The starting design is an 81-residue minibinder that lays its third strand alongside a strand near the C-terminus of its target, a GIY-YIG nuclease family protein from Sphingobacterium.

Target sequence: MDNFTKQFISNHQITNNILIDAKGKKINGIKEFMKDNDIFFAYNTTLCKNGHNIRSRSGHCVVCDVSRIAFVKRSFKKGYLYLFGSKSKKVLKLGMTTEKIENRLQKLKSRQVGGTQDWDVLLTIKVDNTNLHEFNLHKILVNYKVKSSYYQGTESKELFRCSYFKVLNEIKEYLSIGNIKIEEYREWKKDYSEFDFKNLIMKNS

Starting binder sequence: MPPVVSVPVPRSGDYDRERVDRSMAAAAEAANRLLRATGEDAFVHIRFDDGSSILRRVGPDATAEEILALLERHLREYERR

The two are predicted to dock like this:
């Protein structure tokens, strides 16, 4: 990532969880992947008329029109943080979505995100500013992050190998410290013992 | 920090939809009284018979009828699963 792009994404608070390296491609070539993974911006795209290469998922140059960044971020005002679990891979996925949780779950299963189809919904939390909260929670959980490829060589994002109870405690603490206003908090299971995974730090898969 | 009003859902075997409906109505009235008394947000909490649960925020202007409609919608969504 070049210095201009680093400074630009920092100045406009575009977090890495919603950003992708387009590797010189047009947005149309990666748009479906971006939609499926809740990615909203790309850098290193084809150049716009003014020579910029940072675009929204709709294909608009966000350097030429920075108001599009604010527009996209306003769409995150109400959404779901989610915690999914895979028993076969012994991983958790912490993500966010603006669609119905059932639809998001089915997309993960059908696309075999993380190399598996056995995703299960564990916890959902409806909040404002879901993008910011997802980013902050990924930083809190960074030591449990696993690396695995799951789509065209793209590093798997937001997969963690640790206990559901550890992640739950971190989420509760984060929300409490930030005095974050929760609209809905939903526990999808009676018993989470099957998701009490060992805390492992995975460097490579 | 917001106070919580709970709606207990009876367990399997003794499930009675009319009893659940009365519990939801009672909880909606209790939440409404709490909202009027405090002027602050509250939570309503439903625990379903499979052990899953929903905690939902309601604001101080919510009527008992609006709160009950929320509870009924969540129950209907649960029953379709």
């Amino acid at each position: 990532m070049d210095n201009f792009t680093k400074q630009f994404i920092s100045n406009h608070q575009i977090t890495n969880n919603i950003l992708i390296d387009a590797k010189g491609k047009k947005i149309n070539g990666i748009k479906e992947f971006m939609k499926d993974n809740d990615i909203f911006f790309a850098y290193n795209t084809t150049l716009c008329k003014n020579g910029h290469n940072i675009r929204s998922r709709s294909g608009h140059c966000v350097v030429c029109d920075v108001s599009r960044i604010a527009f996209v971020k306003r769409s995150f005002k109400k959404g779901y943080l989610y915690l999914f679990g895979s028993k076969s891979k012994k991983v958790l996925k912490l993500g966010m979505t603006t669609e119905k949780i059932e639809n998001r779950l089915q997309k993960l299963k059908s696309r075999q995100v993380g190399g598996t189809q056995d995703w299960d919904v564990l916890l959902t939390i409806k909040v404002d500013n879901t993008n910011l909260h997802e980013f902050n929670l990924h930083k809190i959980l960074v030591n449990y992050k696993v690396k695995s490829s799951y789509y065209q060589g793209t590093e798997s994002k937001e997969l963690f190998r640790c206990s559901y109870f550890k992640v739950l405690n971190e989420i509760k603490e984060y929300l409490s410290i930030g005095n974050i206003k929760i609209e809905e908090y939903r526990e999808w299971k009676k018993d989470y013992s099957e998701f009490d995974f060992k805390n492992l730090i995975m460097k490579n898969s | 920090m917001p106070p919580v009003v709970s709606v207990p859902v009876p367990r399997s075997g003794d499930y009675d939809r009319e009893r659940v409906d009365r519990s939801m109505a009672a909880a909606a009235e209790a939440a409404n009284r709490l909202l009027r008394a405090t002027g602050e947000d509250a939570f309503v909490h439903i625990r379903f018979d499979d052990g899953s649960s929903i905690l939902r925020r309601v604001g101080p202007d919510a009527t008992a009828e609006e709160i009950l409609a929320l509870l009924e919608r969540h129950l209907r969504e649960y029953e379709r699963r």

The structures and the changes in binding described here are all computational predictions, untested by experiment.

Binder residues S53, L55 and R57 form backbone hydrogen bonds with target residues E187, Y185 and E183, respectively, in an antiparallel pairing. Alongside, the binder's I54 rests against target E184 and R186, and its R56 against E184. At one end, binder R57 also hydrogen-bonds to the backbone of target I182, and binder D41 forms a salt bridge with target K181. At the other, binder S52 meets target W188, while binder R81 lies near the like charge of target R186. Each variant is made from, and compared with, the best design so far, called the incumbent.

The first variant, D21A/I54V/Y78H, is predicted to improve binding and becomes the incumbent. On the pairing strand, the smaller valine keeps isoleucine's contacts with target E184 and R186. H78, in the second helix, grazes R186 where tyrosine had no lasting contact, and position 21, in the first helix, stays out of the interface. Binder R81 also gains a hydrogen bond to the backbone of target W188. Smaller side chains near R186 may let this end settle more closely, but no single mutation can be credited.

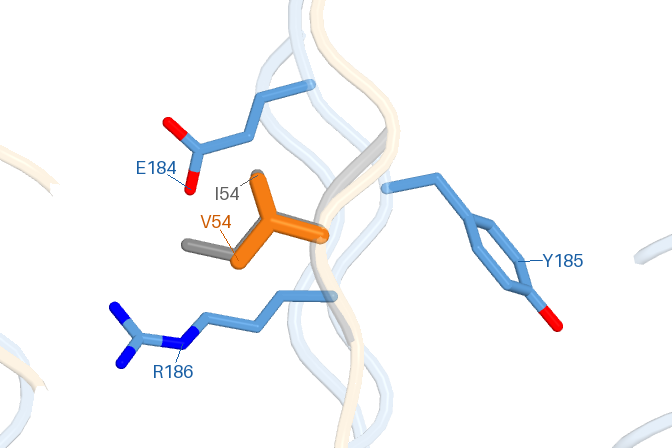
I54V beside target E184, Y185 and R186, with the old side chain in gray, the new one in orange and target residues in blue. The close-ups each come from a single predicted structure, whose polar contacts are dashed; a bond that most other predictions lack is treated as absent in the text.

G51S, in the binder's third strand, is expected to reduce affinity sharply. Glycine only brushes target K189 and K190, whereas serine presses against K190. The closer contact does not itself explain the loss. Glycine may be needed because space is tight, or because it allows a backbone conformation that is costly for other residues. The incumbent keeps G51.

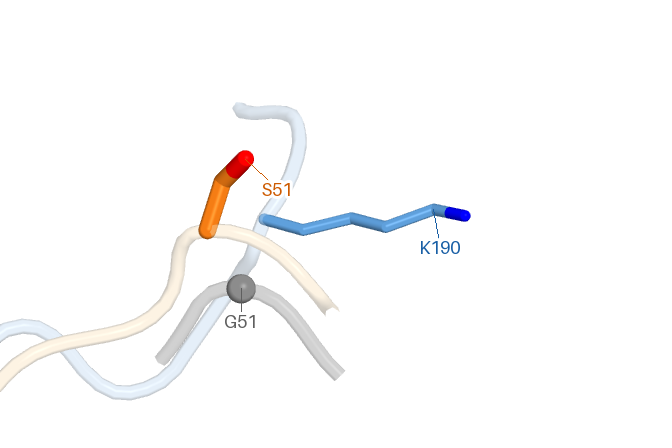
G51S shown with target K190.

H74Y, in the second helix, is predicted to be beneficial. Histidine already lies against target E184; tyrosine preserves that packing and adds a hydrogen bond to the same residue. Its longer side chain ends in a hydroxyl well suited to a carboxylate, which plausibly accounts for the gain. The mutation is carried forward with D21A/I54V/Y78H.

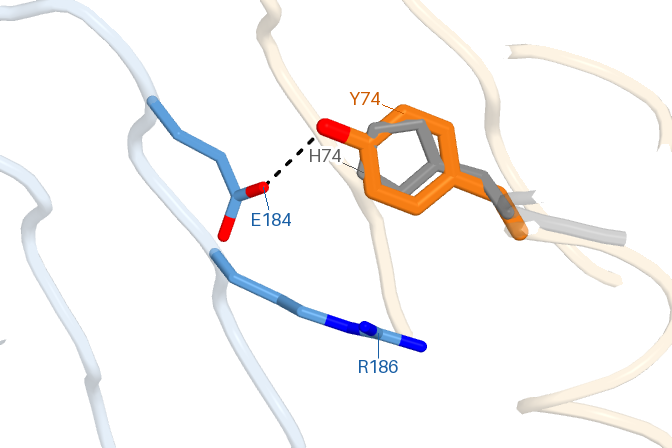
H74Y shown with target E184 and R186.

The combination R11K/S12A/H45Y is predicted to be neutral and is not retained. Binder positions 11 and 12 lie in a loop and position 45 in the second strand. None engages the target persistently with either its old or its new side chain.

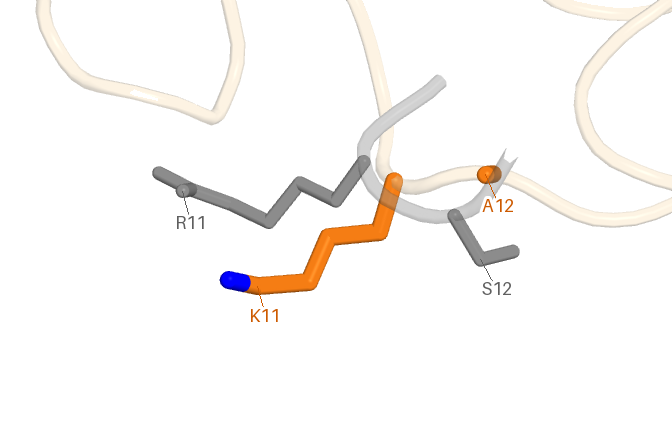
R11K and S12A, with no target residue near enough to draw.

For M1S, at the binder's N-terminus, affinity is expected to stay about the same. Neither methionine nor serine holds a contact with the target. Binder R56 gains some packing against target E183, without evident benefit, and the incumbent stands.

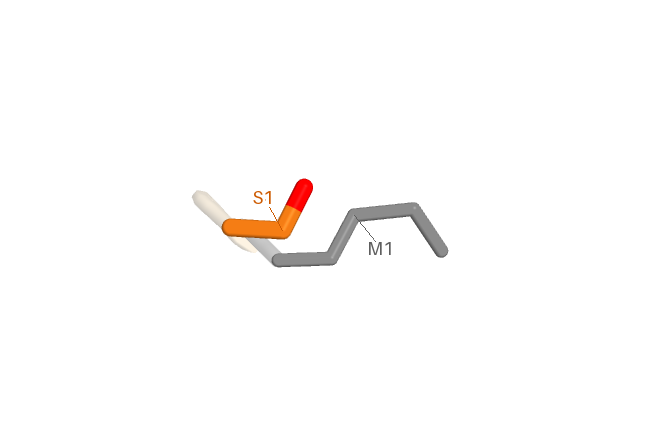
M1S, with no target residue within drawing range.

D14G is likewise predicted to leave binding essentially unchanged. It removes a negative charge and allows more backbone freedom in a binder loop, but the position has no stable contact with the target either way. Aspartate stays.

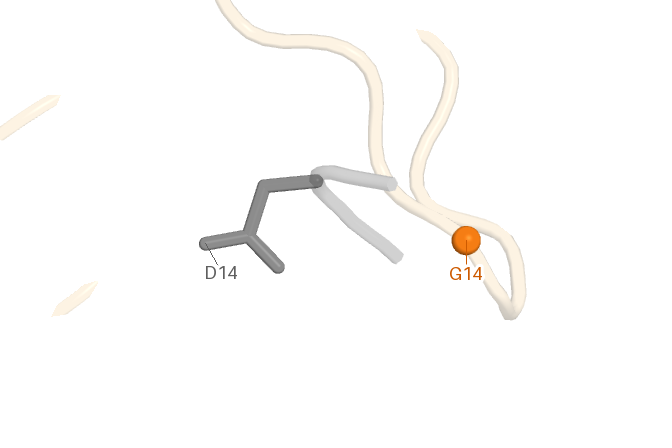
D14G, with the earlier binder superimposed on the new pose and no target residue close enough to show.

In the second strand, I46L is predicted to be neutral. The exchange moves a branch point while conserving size and hydrophobicity, and neither isomer makes sustained contact with the target. It is not adopted.

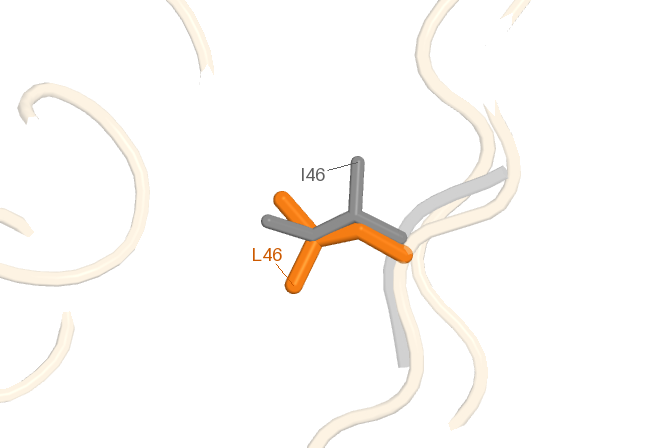
I46L, with the target too distant to be drawn.

A27G is expected to have little effect on affinity. Glycine generally destabilizes a helix relative to alanine, but this site in the first helix is outside the interface, and any such cost does not show in predicted binding. The incumbent keeps alanine.

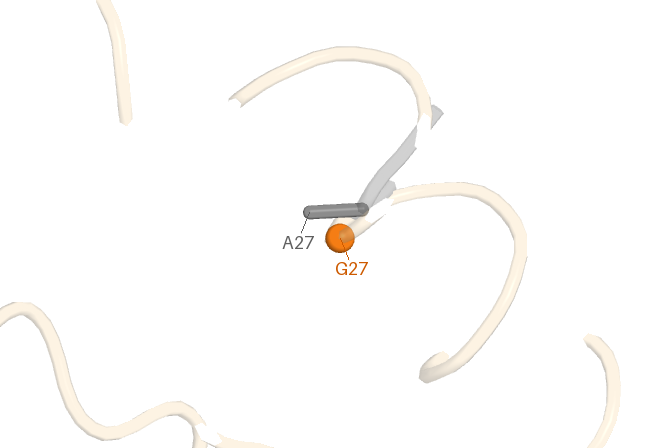
A27G, with no target residue near enough to appear.

The variant E29R/L34I/E77D is predicted to be neutral and is set aside. Positions 29 and 34, in the first helix, do not engage the target. E77, in the second helix, forms a salt bridge with target R186 in the incumbent, and aspartate, shorter by a methylene group, loses it. The bridge therefore appears dispensable, unless the other mutations compensate. Surface ion pairs often contribute little, since both partners are also well accommodated by water.

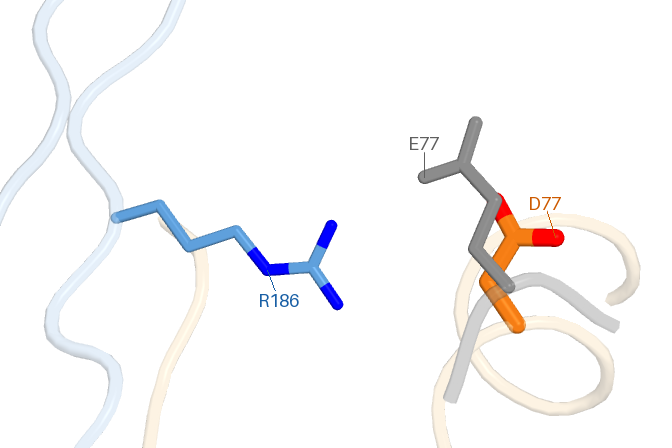
E77D shown with target R186.

S53I/R57H/E77R is predicted to impair binding severely. In the incumbent, S53 pairs with the backbone of target E187, E77 bridges to target R186, and R57 lies along target K181 and E183 while hydrogen-bonding to the backbones of I182 and E183. The variant cannot be placed reliably on the target, so its contacts are unknown. Histidine lacks arginine's reach, and arginine at 77 would bring a positive charge toward R186. Either could contribute, as could isoleucine at 53, and all are discarded.

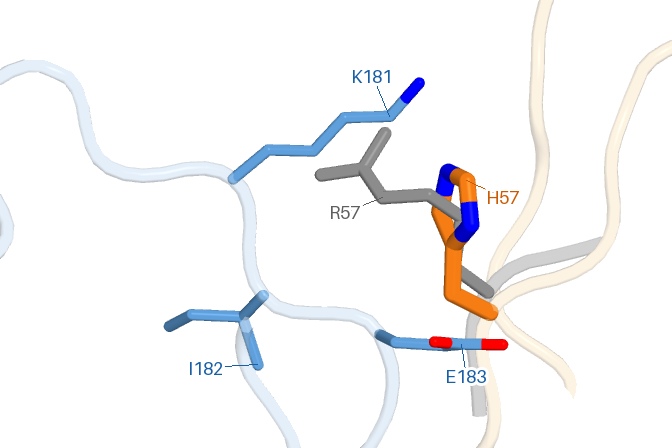
R57H with target K181, I182 and E183, the variant superimposed on the earlier design's pose.

On its own, R57V is predicted to be strongly deleterious. Again no dependable bound arrangement emerges, but here the loss traces to one position. Valine favors strands and could in principle make the same backbone pairing, so the arginine side chain is probably what matters. Its length and hydrogen-bonding capacity seem to suit target K181 through E183 well enough to outweigh the nearby positive charge of K181. R57 is kept.

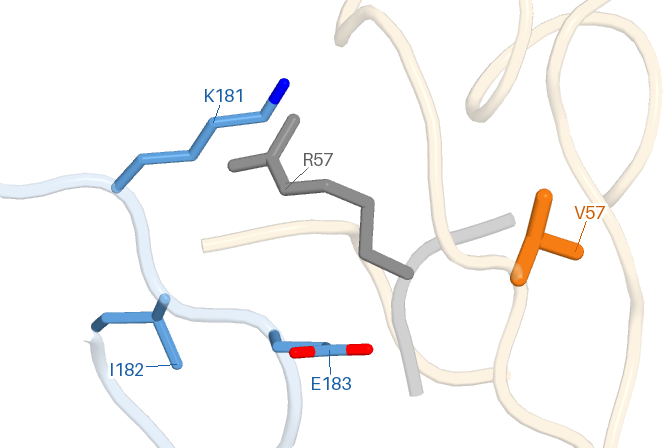
R57V overlaid on the earlier design's pose, beside target K181, I182 and E183.

With F43W/S53E/V54I, affinity is expected to fall. Tryptophan, in the second strand, packs against target I182, which phenylalanine only skims, and isoleucine at 54 meets target R186 as valine does. E53 retains the backbone bond to target E187 but brings a carboxylate close to that residue's own, while binder R56 now approaches the like charge of target K126. Repulsion may outweigh the added packing, although the mutations are not tested separately. The incumbent is unchanged.

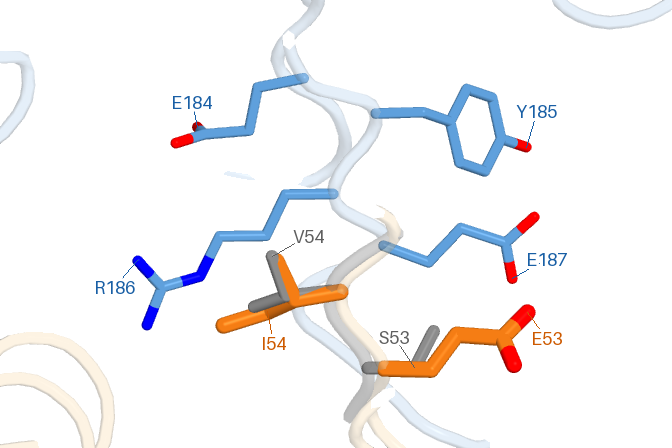
S53E and V54I opposite target E184, Y185, R186 and E187.

R11K, now made alone, is predicted to be neutral. The binder loop keeps its positive charge, and position 11 remains uninvolved with the target, in agreement with the earlier combination containing this mutation. It is not carried forward.

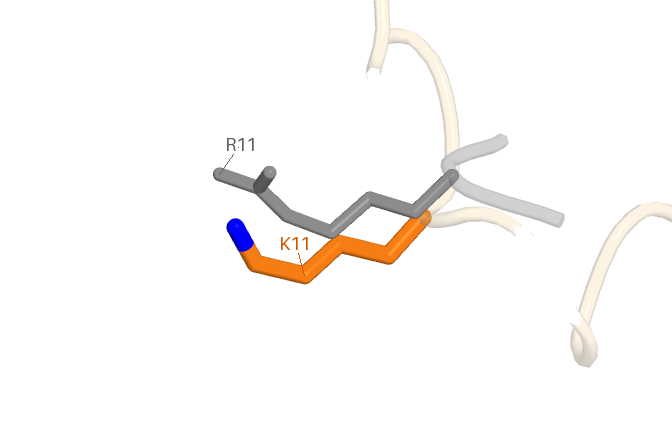
R11K, with no target residue close enough to include.

G51Y/S53H/R57Y is expected to reduce affinity greatly and is rejected. All three sites lie on the pairing strand, where the incumbent has G51 near target K189 and K190, S53 bonded to target E187, and R57 against target K181 through E183. The modelled complex is too uncertain for new contacts to be assigned. The result agrees with the single replacements of G51 and R57, but says little about histidine at 53.

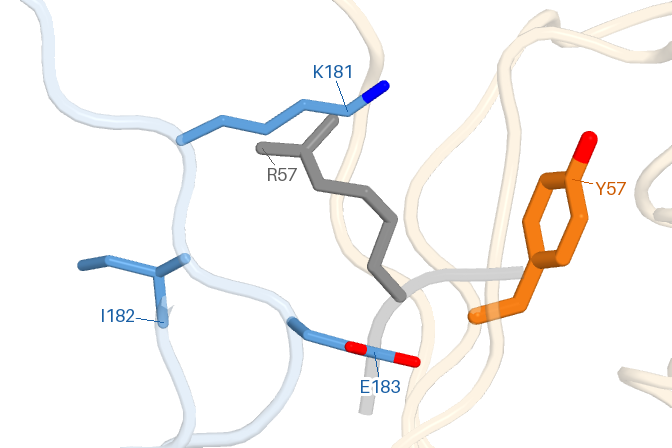
R57Y near target K181, I182 and E183, with the variant placed in the earlier design's pose.

The mutations L55I/E77Q/R81H are together predicted to impair binding. Isoleucine maintains the backbone bond to target Y185 and adds packing against it. Glutamine replaces the salt bridge to target R186 with a hydrogen bond, and histidine at the binder's C-terminus still touches target W188 but loses the hydrogen bond to its backbone. Binder R56 gains packing against target E183. Because the salt bridge was lost earlier without apparent cost, the missing R81 bond is a reasonable suspect, though an effect of I55 or Q77 cannot be excluded. None is retained.

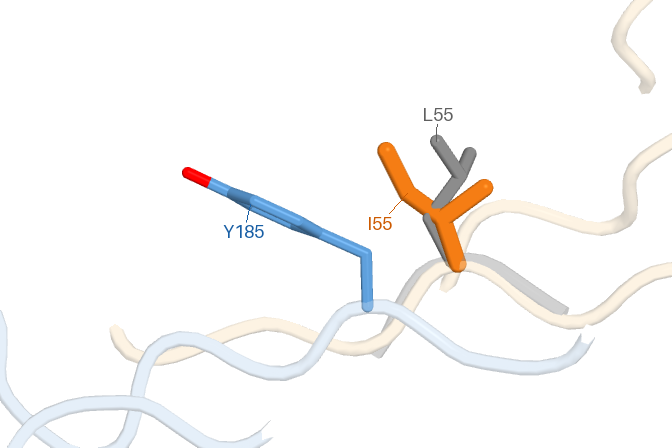
L55I shown with target Y185.

A21R/V54I/Y74H is predicted to be deleterious, and the incumbent remains. Position 21 still makes no lasting contact, and isoleucine at 54 touches target E184 as well as R186. Histidine at 74, however, gives up the hydrogen bond to E184 and scarcely reaches it. The binder also loses the E77 salt bridge to R186 and the R81 bond to the backbone of target W188. The pattern supports the value of tyrosine at 74 and suggests that the second helix shifts, without isolating the role of position 54.

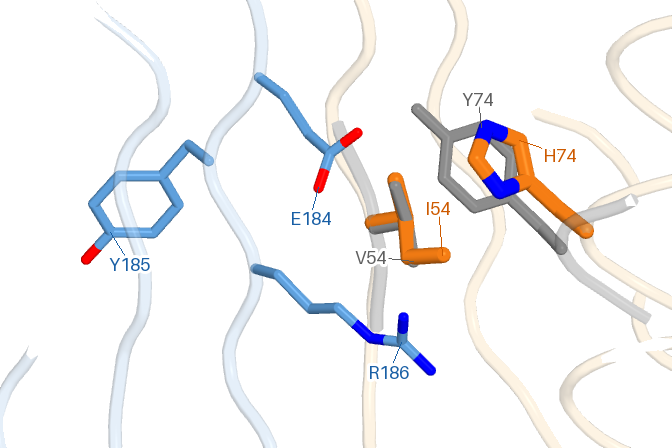
V54I and Y74H with target E184, Y185 and R186.

R56E, on the pairing strand, is expected to reduce affinity steeply. In the incumbent, arginine forms a salt bridge with target E183 and rests against target E184. Glutamate loses both interactions and places its negative charge close to that of E184. Exchanging attraction for repulsion beside these neighboring acidic residues is the likely cause, and R56 stays.

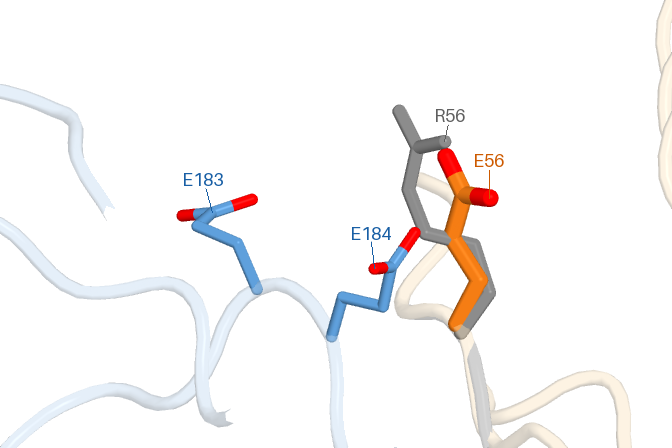
R56E shown with target E183 and E184.

The best design overall is D21A/I54V/H74Y/Y78H. It is predicted to bind far better than the starting design, and its interface is modelled with confidence.

Final binder sequence: MPPVVSVPVPRSGDYDRERVARSMAAAAEAANRLLRATGEDAFVHIRFDDGSSVLRRVGPDATAEEILALLERYLREHERR

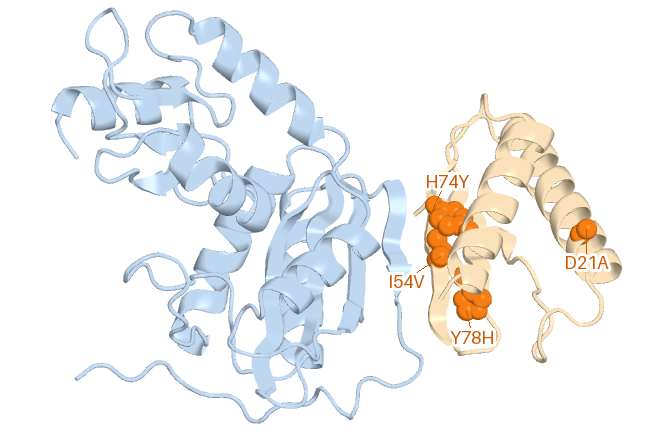
The whole final complex, with the target in pale blue, the binder in pale orange and the side chains that differ from the start as orange spheres.

Against this target, the predictions favor a binder strand whose positions 53, 55 and 57 pair with the backbones of target E187, Y185 and E183. Along that strand they favor glycine at 51, arginine at 56 to complement target E183 and E184, and arginine at 57 to lie along target K181 through E183. From the second helix, tyrosine at 74 is preferred to histidine, probably for its hydrogen bond to target E184. Serine at 53, valine at 54, leucine at 55, histidine at 78 and arginine at 81 have support only from combined mutations. The salt bridge from binder E77 appears optional, and variants confined to positions outside the interface bring no predicted gain. The predictions argue most strongly against replacing binder G51 or R57 and against an acidic side chain at 56, and more tentatively against one at 53, next to target E187.